Researcher: The target is a BHLH domain-containing protein from Penicillium, possibly just one domain of it, and the starting design is a 76-residue minibinder.

Target: MRPIAIISDDHLEMLTRIRVRAASRAEARQRIFVQASFVMETLQGIMDQPYPHQLSIATLLQYTEQHMQDLLEEIGGLSVEEQHDSHIATAIWGETGESHED

Starting design: MSKLEELEELKEDVEIAIMILRFAVSLVDKRIEKSEKGSPNHKWFLEYKKGLKDQIDKYKEILEILEEKIEEEEEQ

Computed backbone of the complex, before any changes:
Amino acid sequence: MRPIAIISDDHLEMLTRIRVRAASRAEARQRIFVQASFVMETLQGIMDQPYPHQLSIATLLQYTEQHMQDLLEEIGGLSVEEQHDSHIATAIWGETGESHED
Amino acid sequence: MSKLEELEELKEDVEIAIMILRFAVSLVDKRIEKSEKGSPNHKWFLEYKKGLKDQIDKYKEILEILEEKIEEEEEQ
């Protein structure tokens, strides 16, 4: 493999994506534990409150929705070594096959 | 780590997420059972339970995608 000073743009991009995937995997595992903690703390708080109906259900579900989004992106990222775009987000959200995400 | 091993770990994460949500649903059911029917709290817990169950269904869809990709990877 060539030194980094002469690595082609394709090789640099691949090395970058491998590093991002490794960090993303550790972060994804951490998010499972954070998700579990959030759900359990939310339920504990709800069980102790007289007025839980004032809480936003969308806000309480938001962390899990983000976790599912991150999972789909990670699954699509496992295909990045063979192609540049992920079609998995399109299958779930109905996109035309080009990313408009932010 | 191989692509197959990464897919298998993601599958485990999804299975854990489903288990957590199912436990949460069981706790919400107990709260619904104790709440006064017709009250704002009772309606809210029913809506929250529906939200949790919808998320379980979404995780099951992701699990199906992962299982398909694992099978494809194993055939190579």
């Amino acid at each position: 493999m060539r030194p980094i000073a002469i690595i082609s743009d394709d090789h640099l991009e691949m090395l970058t994506r491998i590093r991002v995937r490794a960090a993303s995997r550790a972060e994804a595992r951490q998010r499972i534990f954070v998700q579990a903690s959030f759900v359990m703390e939310t339920l504990q708080g709800i069980m102790d409150q007289p007025y839980p109906h004032q809480l936003s259900i969308a806000t309480l579900l938001q962390y899990t929705e983000q976790h599912m989004q991150d999972l789909l992106e990670e699954i699509g990222g496992l295909s990045v070594e063979e192609q540049h775009d992920s079609h998995i987000a399109t299958a779930i959200w109905g996109e035309t096959g080009e990313s408009h995400e932010d | 780590m191989s692509k197959l091993e990464e897919l298998e770990e993601l599958k485990e994460d999804v299975e854990i997420a489903i288990m957590i949500l199912r436990f949460a649903v069981s706790l919400v059911d107990k709260r619904i059972e104790k709440s006064e029917k017709g009250s704002p709290n009772h309606k809210w817990f029913l809506e929250y339970k529906k939200g949790l169950k919808d998320q379980i269904d979404k995780y099951k869809e992701i699990l199906e995608i992962l299982e398909e990709k694992i099978e494809e990877e194993e055939e190579q």

How does the binder sit?

Modeller: Its two helices lie against a largely helical surface. The first runs from the target's Leu78 and Arg25 past Ile32 to Met40 and Met47. The second reaches from the target's Pro52 and His53 across Ile57, Leu60 and Leu61 to Met68 and Ile75. All structures and outcomes here are computed predictions, not measurements. Each candidate carries substitutions in the binder and is compared with the incumbent, the best design so far.

Researcher: What about Arg31 to Val together with Tyr59 to Ser?

Modeller: Arg31 rests on the target's Met47, while Tyr59 touches its Thr64, His67, Met68 and Leu71 and hydrogen bonds to His67. The pair ranks far lower, with no reliable pose. Both side chains shrink and probably give up contact, but their effects can't be separated.

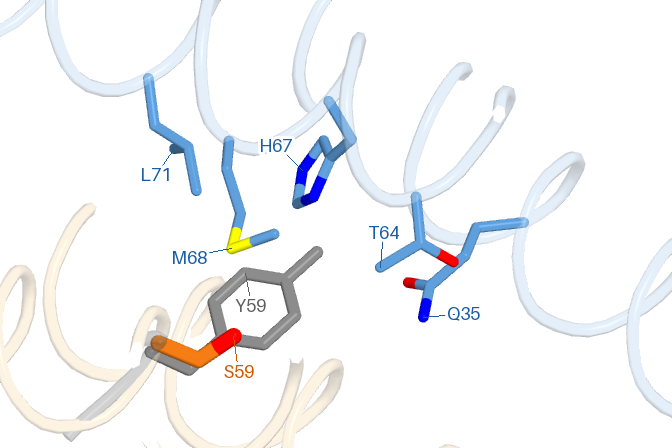
Tyr59 to Ser near the target's Thr64, His67, Met68 and Leu71, with the old side chain gray, the new one orange and target residues blue. Each close-up shows one of several predicted models, with close polar atoms joined by dashes; the description keeps to bonds found in a majority of the models.

Researcher: And Ile16 to Phe with Gln55 to Phe?

Modeller: Ile16 touches the target's Ile32. Gln55 lies against the target's Leu61, Thr64 and Met68, hydrogen bonding to Glu65 and the Leu61 backbone. The calculation strongly disfavors this candidate and cannot place it confidently. Phenylalanine can't make glutamine's hydrogen bonds, though either ring could be responsible.

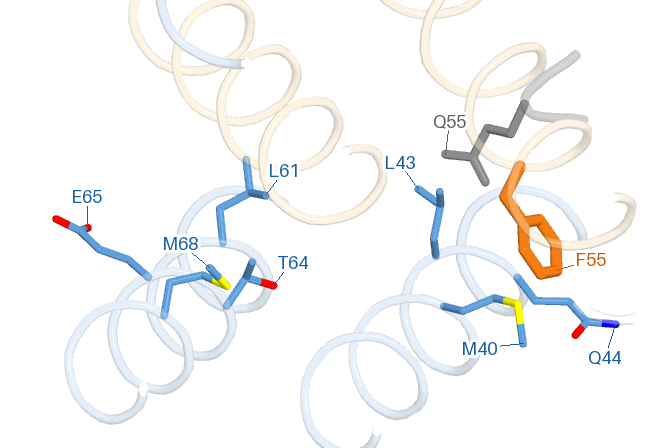
Gln55 to Phe near the target's Leu61, Thr64, Glu65 and Met68.

Researcher: What does Leu66 to Pro do?

Modeller: Leu66, in the second helix, contacts the target's Ile75. The substitution is expected to reduce affinity greatly, and no dependable pose emerges. Proline lacks a backbone amide hydrogen, so it probably disrupts the helix.

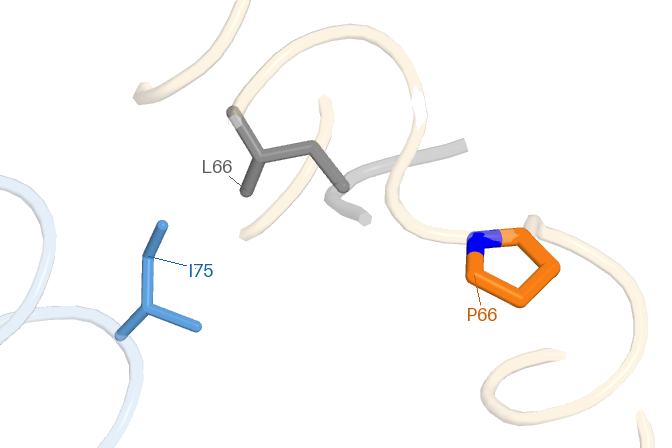
Leu66 to Pro beside the target's Ile75.

Researcher: How does Trp44 to Phe fare?

Modeller: Trp44 nestles among the target's Ile46, Pro52, His53, Leu55, Ile57 and Leu60, with a hydrogen bond to the Leu55 backbone. The candidate ranks about level, so the incumbent stays. Phenylalanine loses the bond but reaches the same residues, suggesting that aromatic packing suffices in this pose.

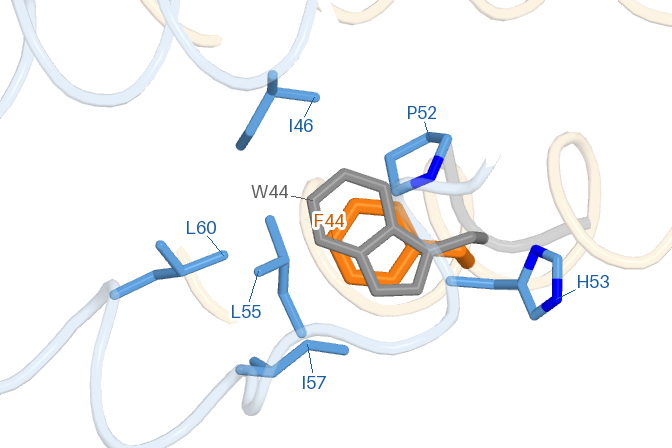
Trp44 to Phe among the target's Ile46, Pro52, His53, Leu55, Ile57 and Leu60.

Researcher: And Pro40 to Thr?

Modeller: Pro40 sits at the start of the second helix, against the target's His53. Threonine ranks lower, and the placement becomes uncertain. Proline's rigidity may help shape this end of the helix.

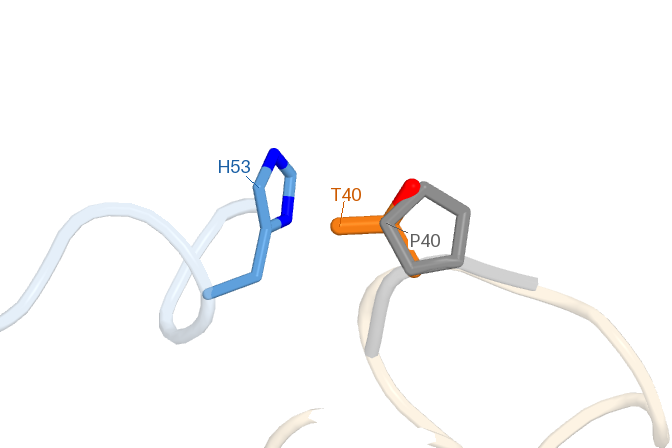
Pro40 to Thr beside the target's His53.

Researcher: What about Leu10 to Met?

Modeller: Leu10, early in the first helix, touches the target's Glu74. Predicted affinity is essentially unchanged, and the substitution is not kept. Methionine also reaches the target's Ile75 and Leu78, but that extra hydrophobic contact brings no evident benefit.

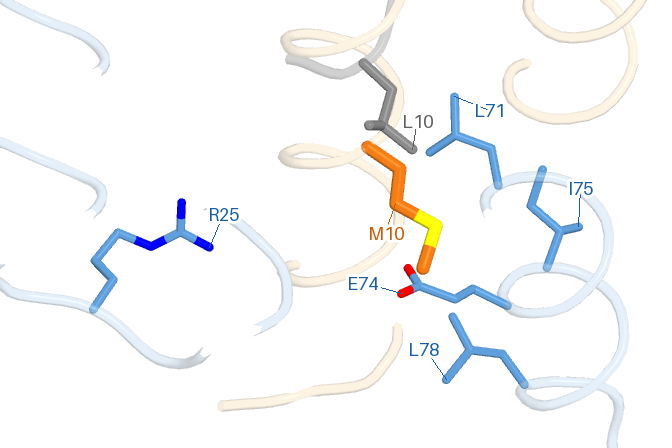
Leu10 to Met near the target's Glu74, Ile75 and Leu78.

Researcher: Suppose Ala17 to Ser comes with Tyr59 to Arg.

Modeller: Ala17 only grazes the target's Gln35, while Tyr59 covers the patch around its His67 and Met68. The calculation disfavors the pair and gives no trustworthy pose. Losing the ring may hurt, as may the added polarity at 17, but neither is isolated.

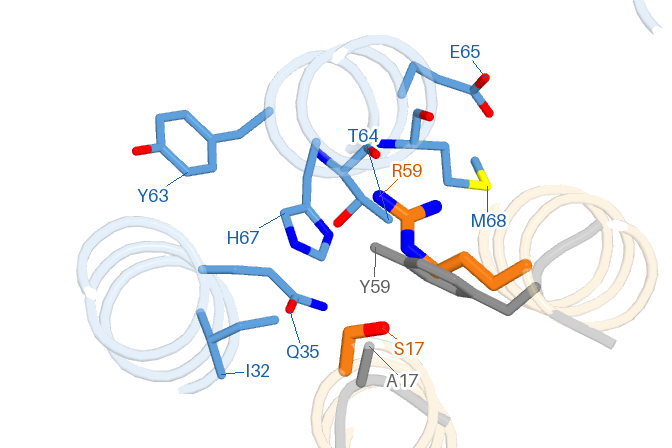
Tyr59 to Arg and Ala17 to Ser near the target's Gln35, Thr64, His67 and Met68.

Researcher: And Ile16 to Tyr alone?

Modeller: Ile16 leans on the target's Ile32. The ranking hardly moves, and the incumbent stands. Tyrosine keeps that contact, while the binder's Lys69 loses the target's Ile75. A ring evidently fits here, which casts suspicion on position 55 in the earlier phenylalanine pair.

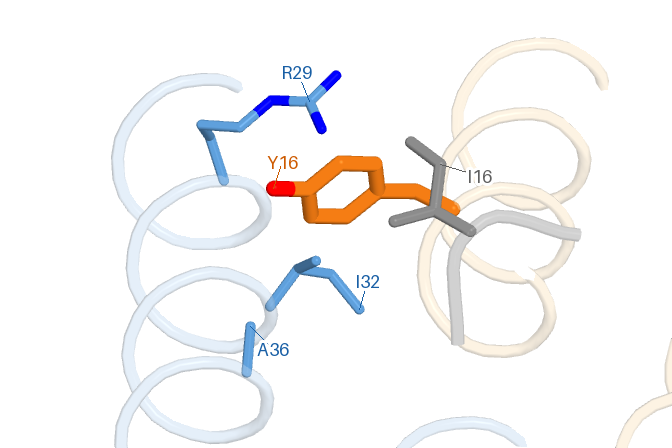
Ile16 to Tyr near the target's Arg29, Ile32 and Ala36.

Researcher: Then what about Gln55 to Arg?

Modeller: Gln55 bonds to the target's Glu65 and Leu61 backbone. Arginine is expected to reduce affinity and leaves the pose unresolved. Although it could in principle pair with the glutamate, the site may suit glutamine's shorter, neutral amide better.

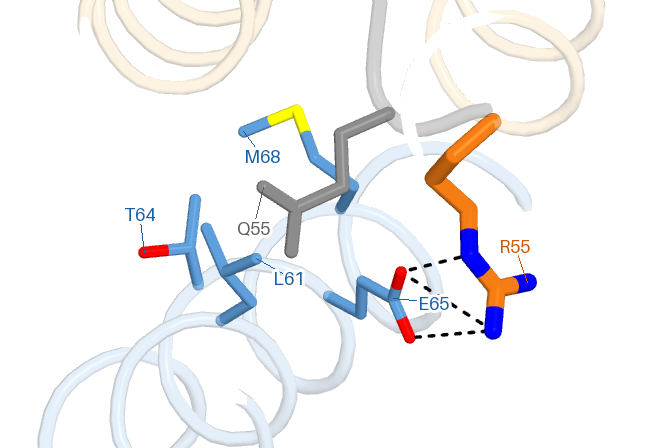
Gln55 to Arg near the target's Leu61, Thr64, Glu65 and Met68.

Researcher: How about Leu10 to Gln?

Modeller: Leu10 has just its contact with the target's Glu74. This candidate ranks higher and becomes the incumbent. Gln10 hydrogen bonds to the backbone of the target's Gly77 and touches Leu78, a bond that neither leucine's nor methionine's side chain offers, which may explain the gain.

The pose also shifts. The binder's Ile20 and Leu21 pick up the target's Met68, and its Ile16 picks up Arg29, while contacts with the target's Ile32 and Val39 are lost.

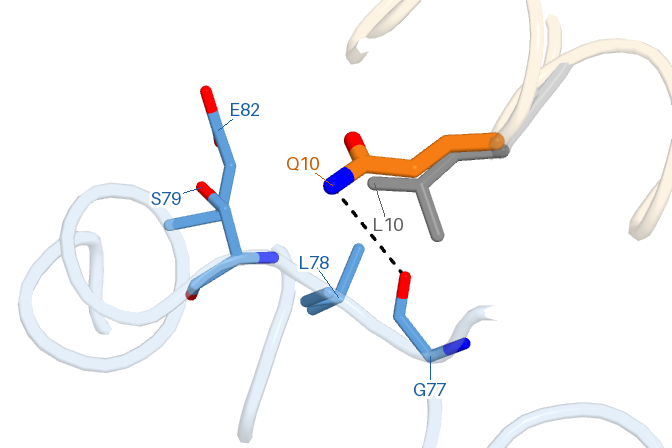
Leu10 to Gln near the target's Gly77 and Leu78.

Researcher: From there, what about Leu27 to Asp with Gln55 to Tyr?

Modeller: Leu27 lies on the target's Met40 and Gln44, and Gln55 now bonds to its Thr64 and Leu61 backbone. The pair is strongly disfavored by the calculation, with no convincing pose. A charge against methionine and the loss of the amide are both plausible causes.

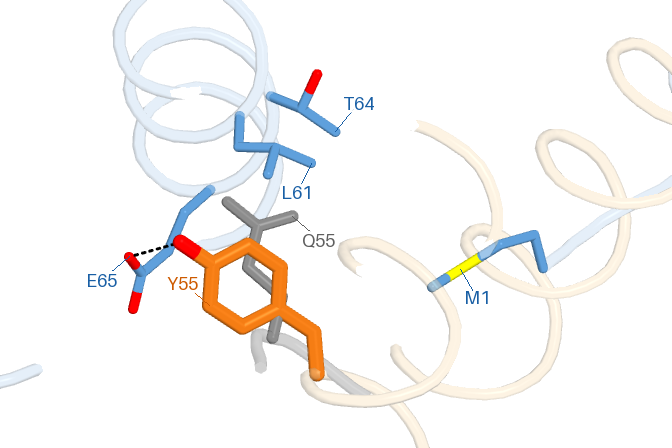
Gln55 to Tyr near the target's Leu61, Thr64 and Glu65.

Researcher: And Glu12 to Lys with Ile20 to Leu?

Modeller: Glu12 forms a salt bridge with the target's Arg29, and Ile20 meets its Ala36 and Met68. Together the substitutions rank far lower, without a settled pose. Lysine would repel the arginine, but leucine's different branching could also fit poorly.

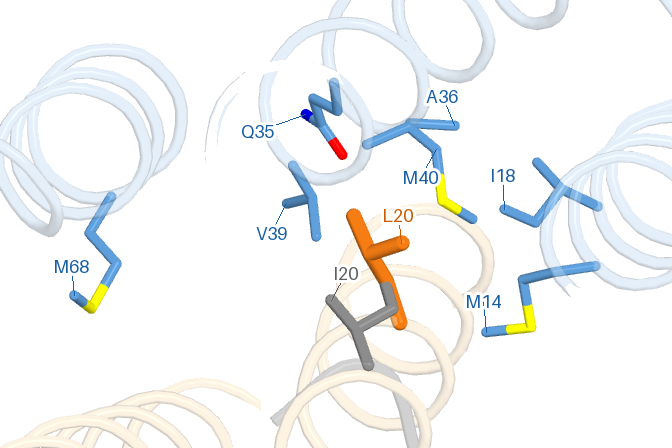
Ile20 to Leu near the target's Ala36 and Met68.

Researcher: What happens with Leu21 to Tyr?

Modeller: Leu21 presses on the target's Met68. A large reduction in affinity is expected, and the binder can't be placed reliably. Tyrosine is probably too bulky for this spot.

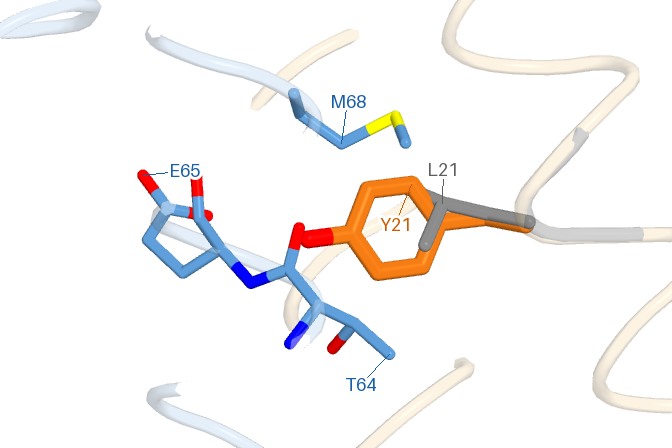
Leu21 to Tyr near the target's Thr64, Glu65 and Met68.

Researcher: And Trp44 to Ile?

Modeller: Trp44 now contacts the target's Pro52, His53, Leu55, Ile57 and Leu60, bonding to the backbones of Pro52 and Leu55. Isoleucine ranks far lower and yields no credible pose. Since phenylalanine was tolerated in the earlier pose, the pocket seems to need a broad ring, beyond simple hydrophobicity.

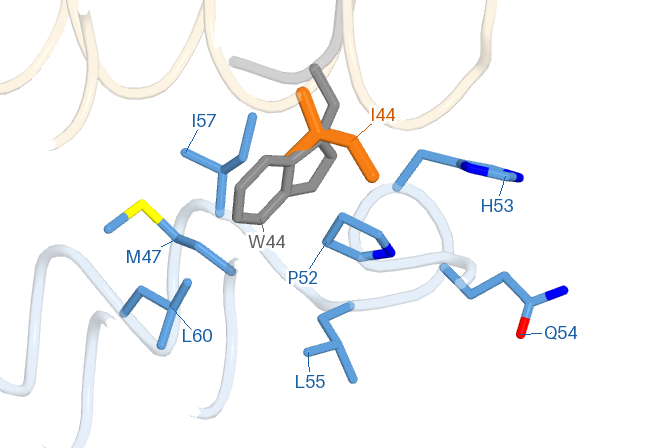
Trp44 to Ile among the target's Pro52, His53, Leu55, Ile57 and Leu60.

Researcher: What about its neighbor, Phe45 to Tyr?

Modeller: Phe45 touches the target's Met47 and Pro52. The calculation strongly disfavors the substitution. Tyrosine keeps only Pro52, and the pose shifts. The binder's Trp44 gains the target's Met47 and its Ile16 regains Ile32, but its Val28 loses Met47 and its Asn41 loses a bond to the target's Pro50 backbone. The hydroxyl probably fits badly in this nonpolar cluster.

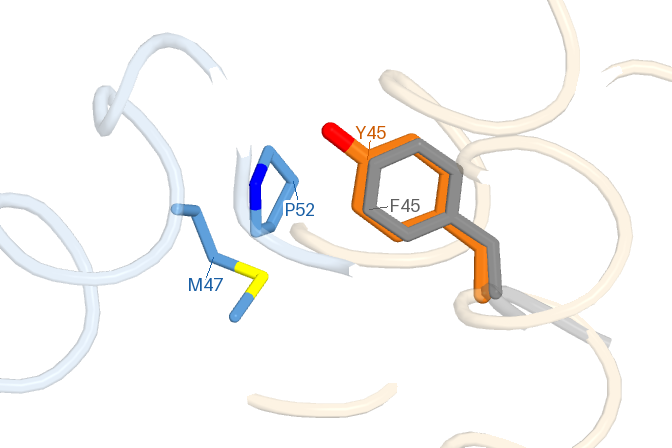
Phe45 to Tyr beside the target's Met47 and Pro52.

Researcher: How does Ala17 to Val do?

Modeller: In this pose, Ala17 touches the target's Met68. Valine is expected to enhance affinity and is carried forward. It reaches the target's Leu72 as well, and the binder's Leu66 gains the target's Ile88. The slightly larger nonpolar side chain likely fills space that alanine leaves open.

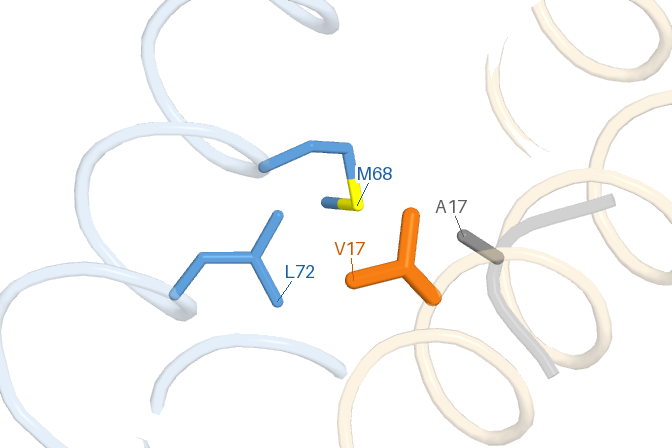
Ala17 to Val beside the target's Met68 and Leu72.

Researcher: What does Trp44 to Phe do in this incumbent?

Modeller: Here Trp44 touches the target's Pro52, His53, Ile57 and Leu60 and still bonds to the Pro52 and Leu55 backbones. This time phenylalanine ranks lower. It keeps the packing and adds Leu55, but loses the hydrogen bonds. Elsewhere the binder's Tyr48 gains a bond to the target's Thr64, and its Ile65 loses the target's Ile88. Tryptophan's bonding may matter more in this pose, so a once neutral substitution needn't stay neutral.

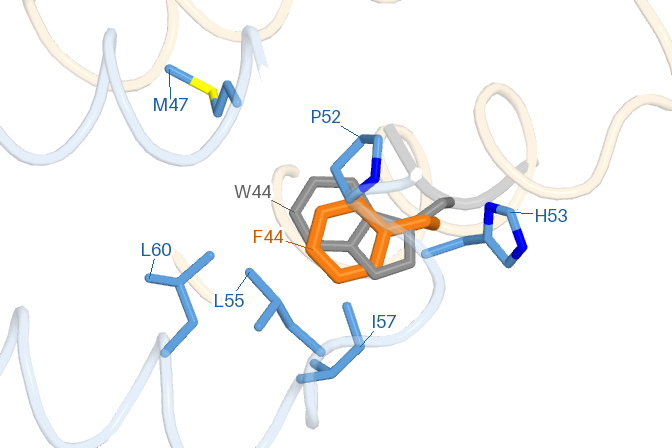
Trp44 to Phe among the target's Pro52, His53, Leu55, Ile57 and Leu60.

Researcher: And Asp13 to Ala?

Modeller: Asp13 forms salt bridges with the target's Arg25 and Arg29. The calculation shows no real preference, so aspartate stays. Alanine touches the target's Ile75 instead, while the binder's Glu9, Ile16 and Leu27 lose the target's Arg25, Arg29 and Met40, respectively. The contacts don't explain why this costs so little.

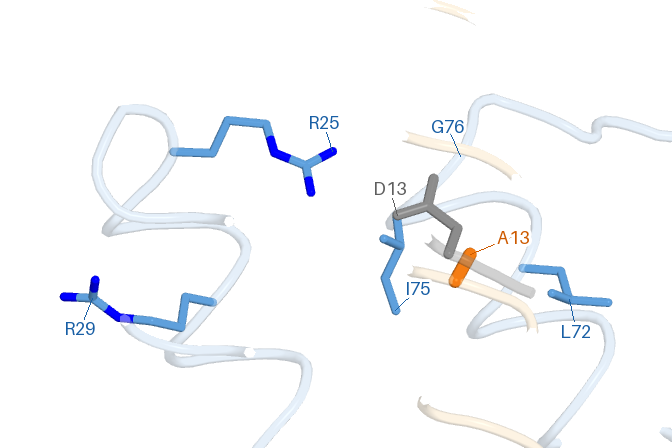
Asp13 to Ala near the target's Arg25, Arg29 and Ile75.

Researcher: What about Ala24 to Ile with Tyr48 to Phe?

Modeller: Ala24 touches the target's Met40, and Tyr48 lies against its Met47, Ile57, Leu60 and Leu61. The pair is favored by the calculation and becomes the incumbent. Ile24 adds the target's Leu43, Phe48 keeps its partners except Ile57, and the binder's Asp13 gains the target's Gly76. Filling space and removing a hydroxyl could both suit this hydrophobic surface, so neither gets sole credit.

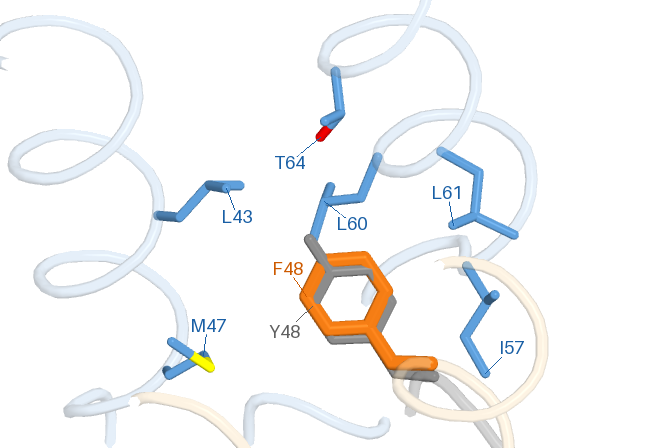
Tyr48 to Phe near the target's Met47, Ile57, Leu60 and Leu61.

Researcher: Which design is best overall?

Modeller: That one, carrying Leu10 to Gln, Ala17 to Val, Ala24 to Ile and Tyr48 to Phe. It ranks far higher than the start, and its interface is confidently predicted.

Final design: MSKLEELEEQKEDVEIVIMILRFIVSLVDKRIEKSEKGSPNHKWFLEFKKGLKDQIDKYKEILEILEEKIEEEEEQ

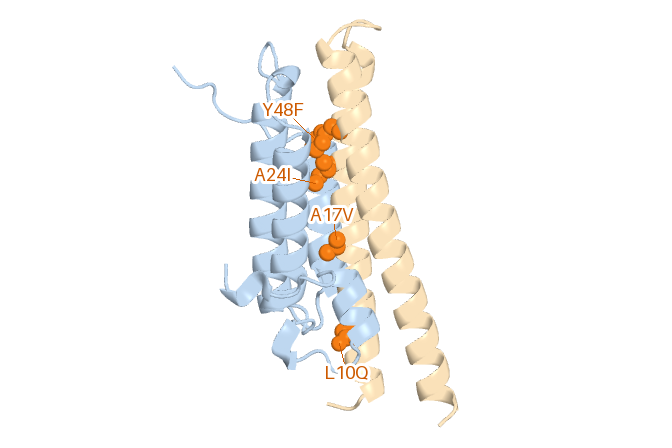
The whole final complex, with the target pale blue, the binder pale orange and side chains that differ from the start as orange spheres.

Researcher: So what does this target want from a binder?

Modeller: The predictions favor a hydrophobic center with well-placed polar groups around it. On the binder's first helix, that means aliphatic side chains: Val17, Ile20 and Leu21 around the target's Met68, and Ile24 and Leu27 on its Met40. On the second, Trp44 fills the pocket by the target's Pro52 and Leu60, while Phe45 and Phe48 cover its Met47. The support for positions 20, 24, 27 and 48 comes from paired substitutions.

The predictions also favor glutamine at binder positions 10 and 55, each bonding to the target's backbone, and proline at 40. The binder's Tyr59 and its Glu12, facing the target's arginines, seem worth keeping, though neither was changed alone. Positions 13 and 16 look more forgiving.

The things to avoid, by these predictions, are proline within the second helix at 66, tyrosine at 21 or 45, arginine at 55, and replacing the tryptophan at 44, especially with a side chain that has no ring.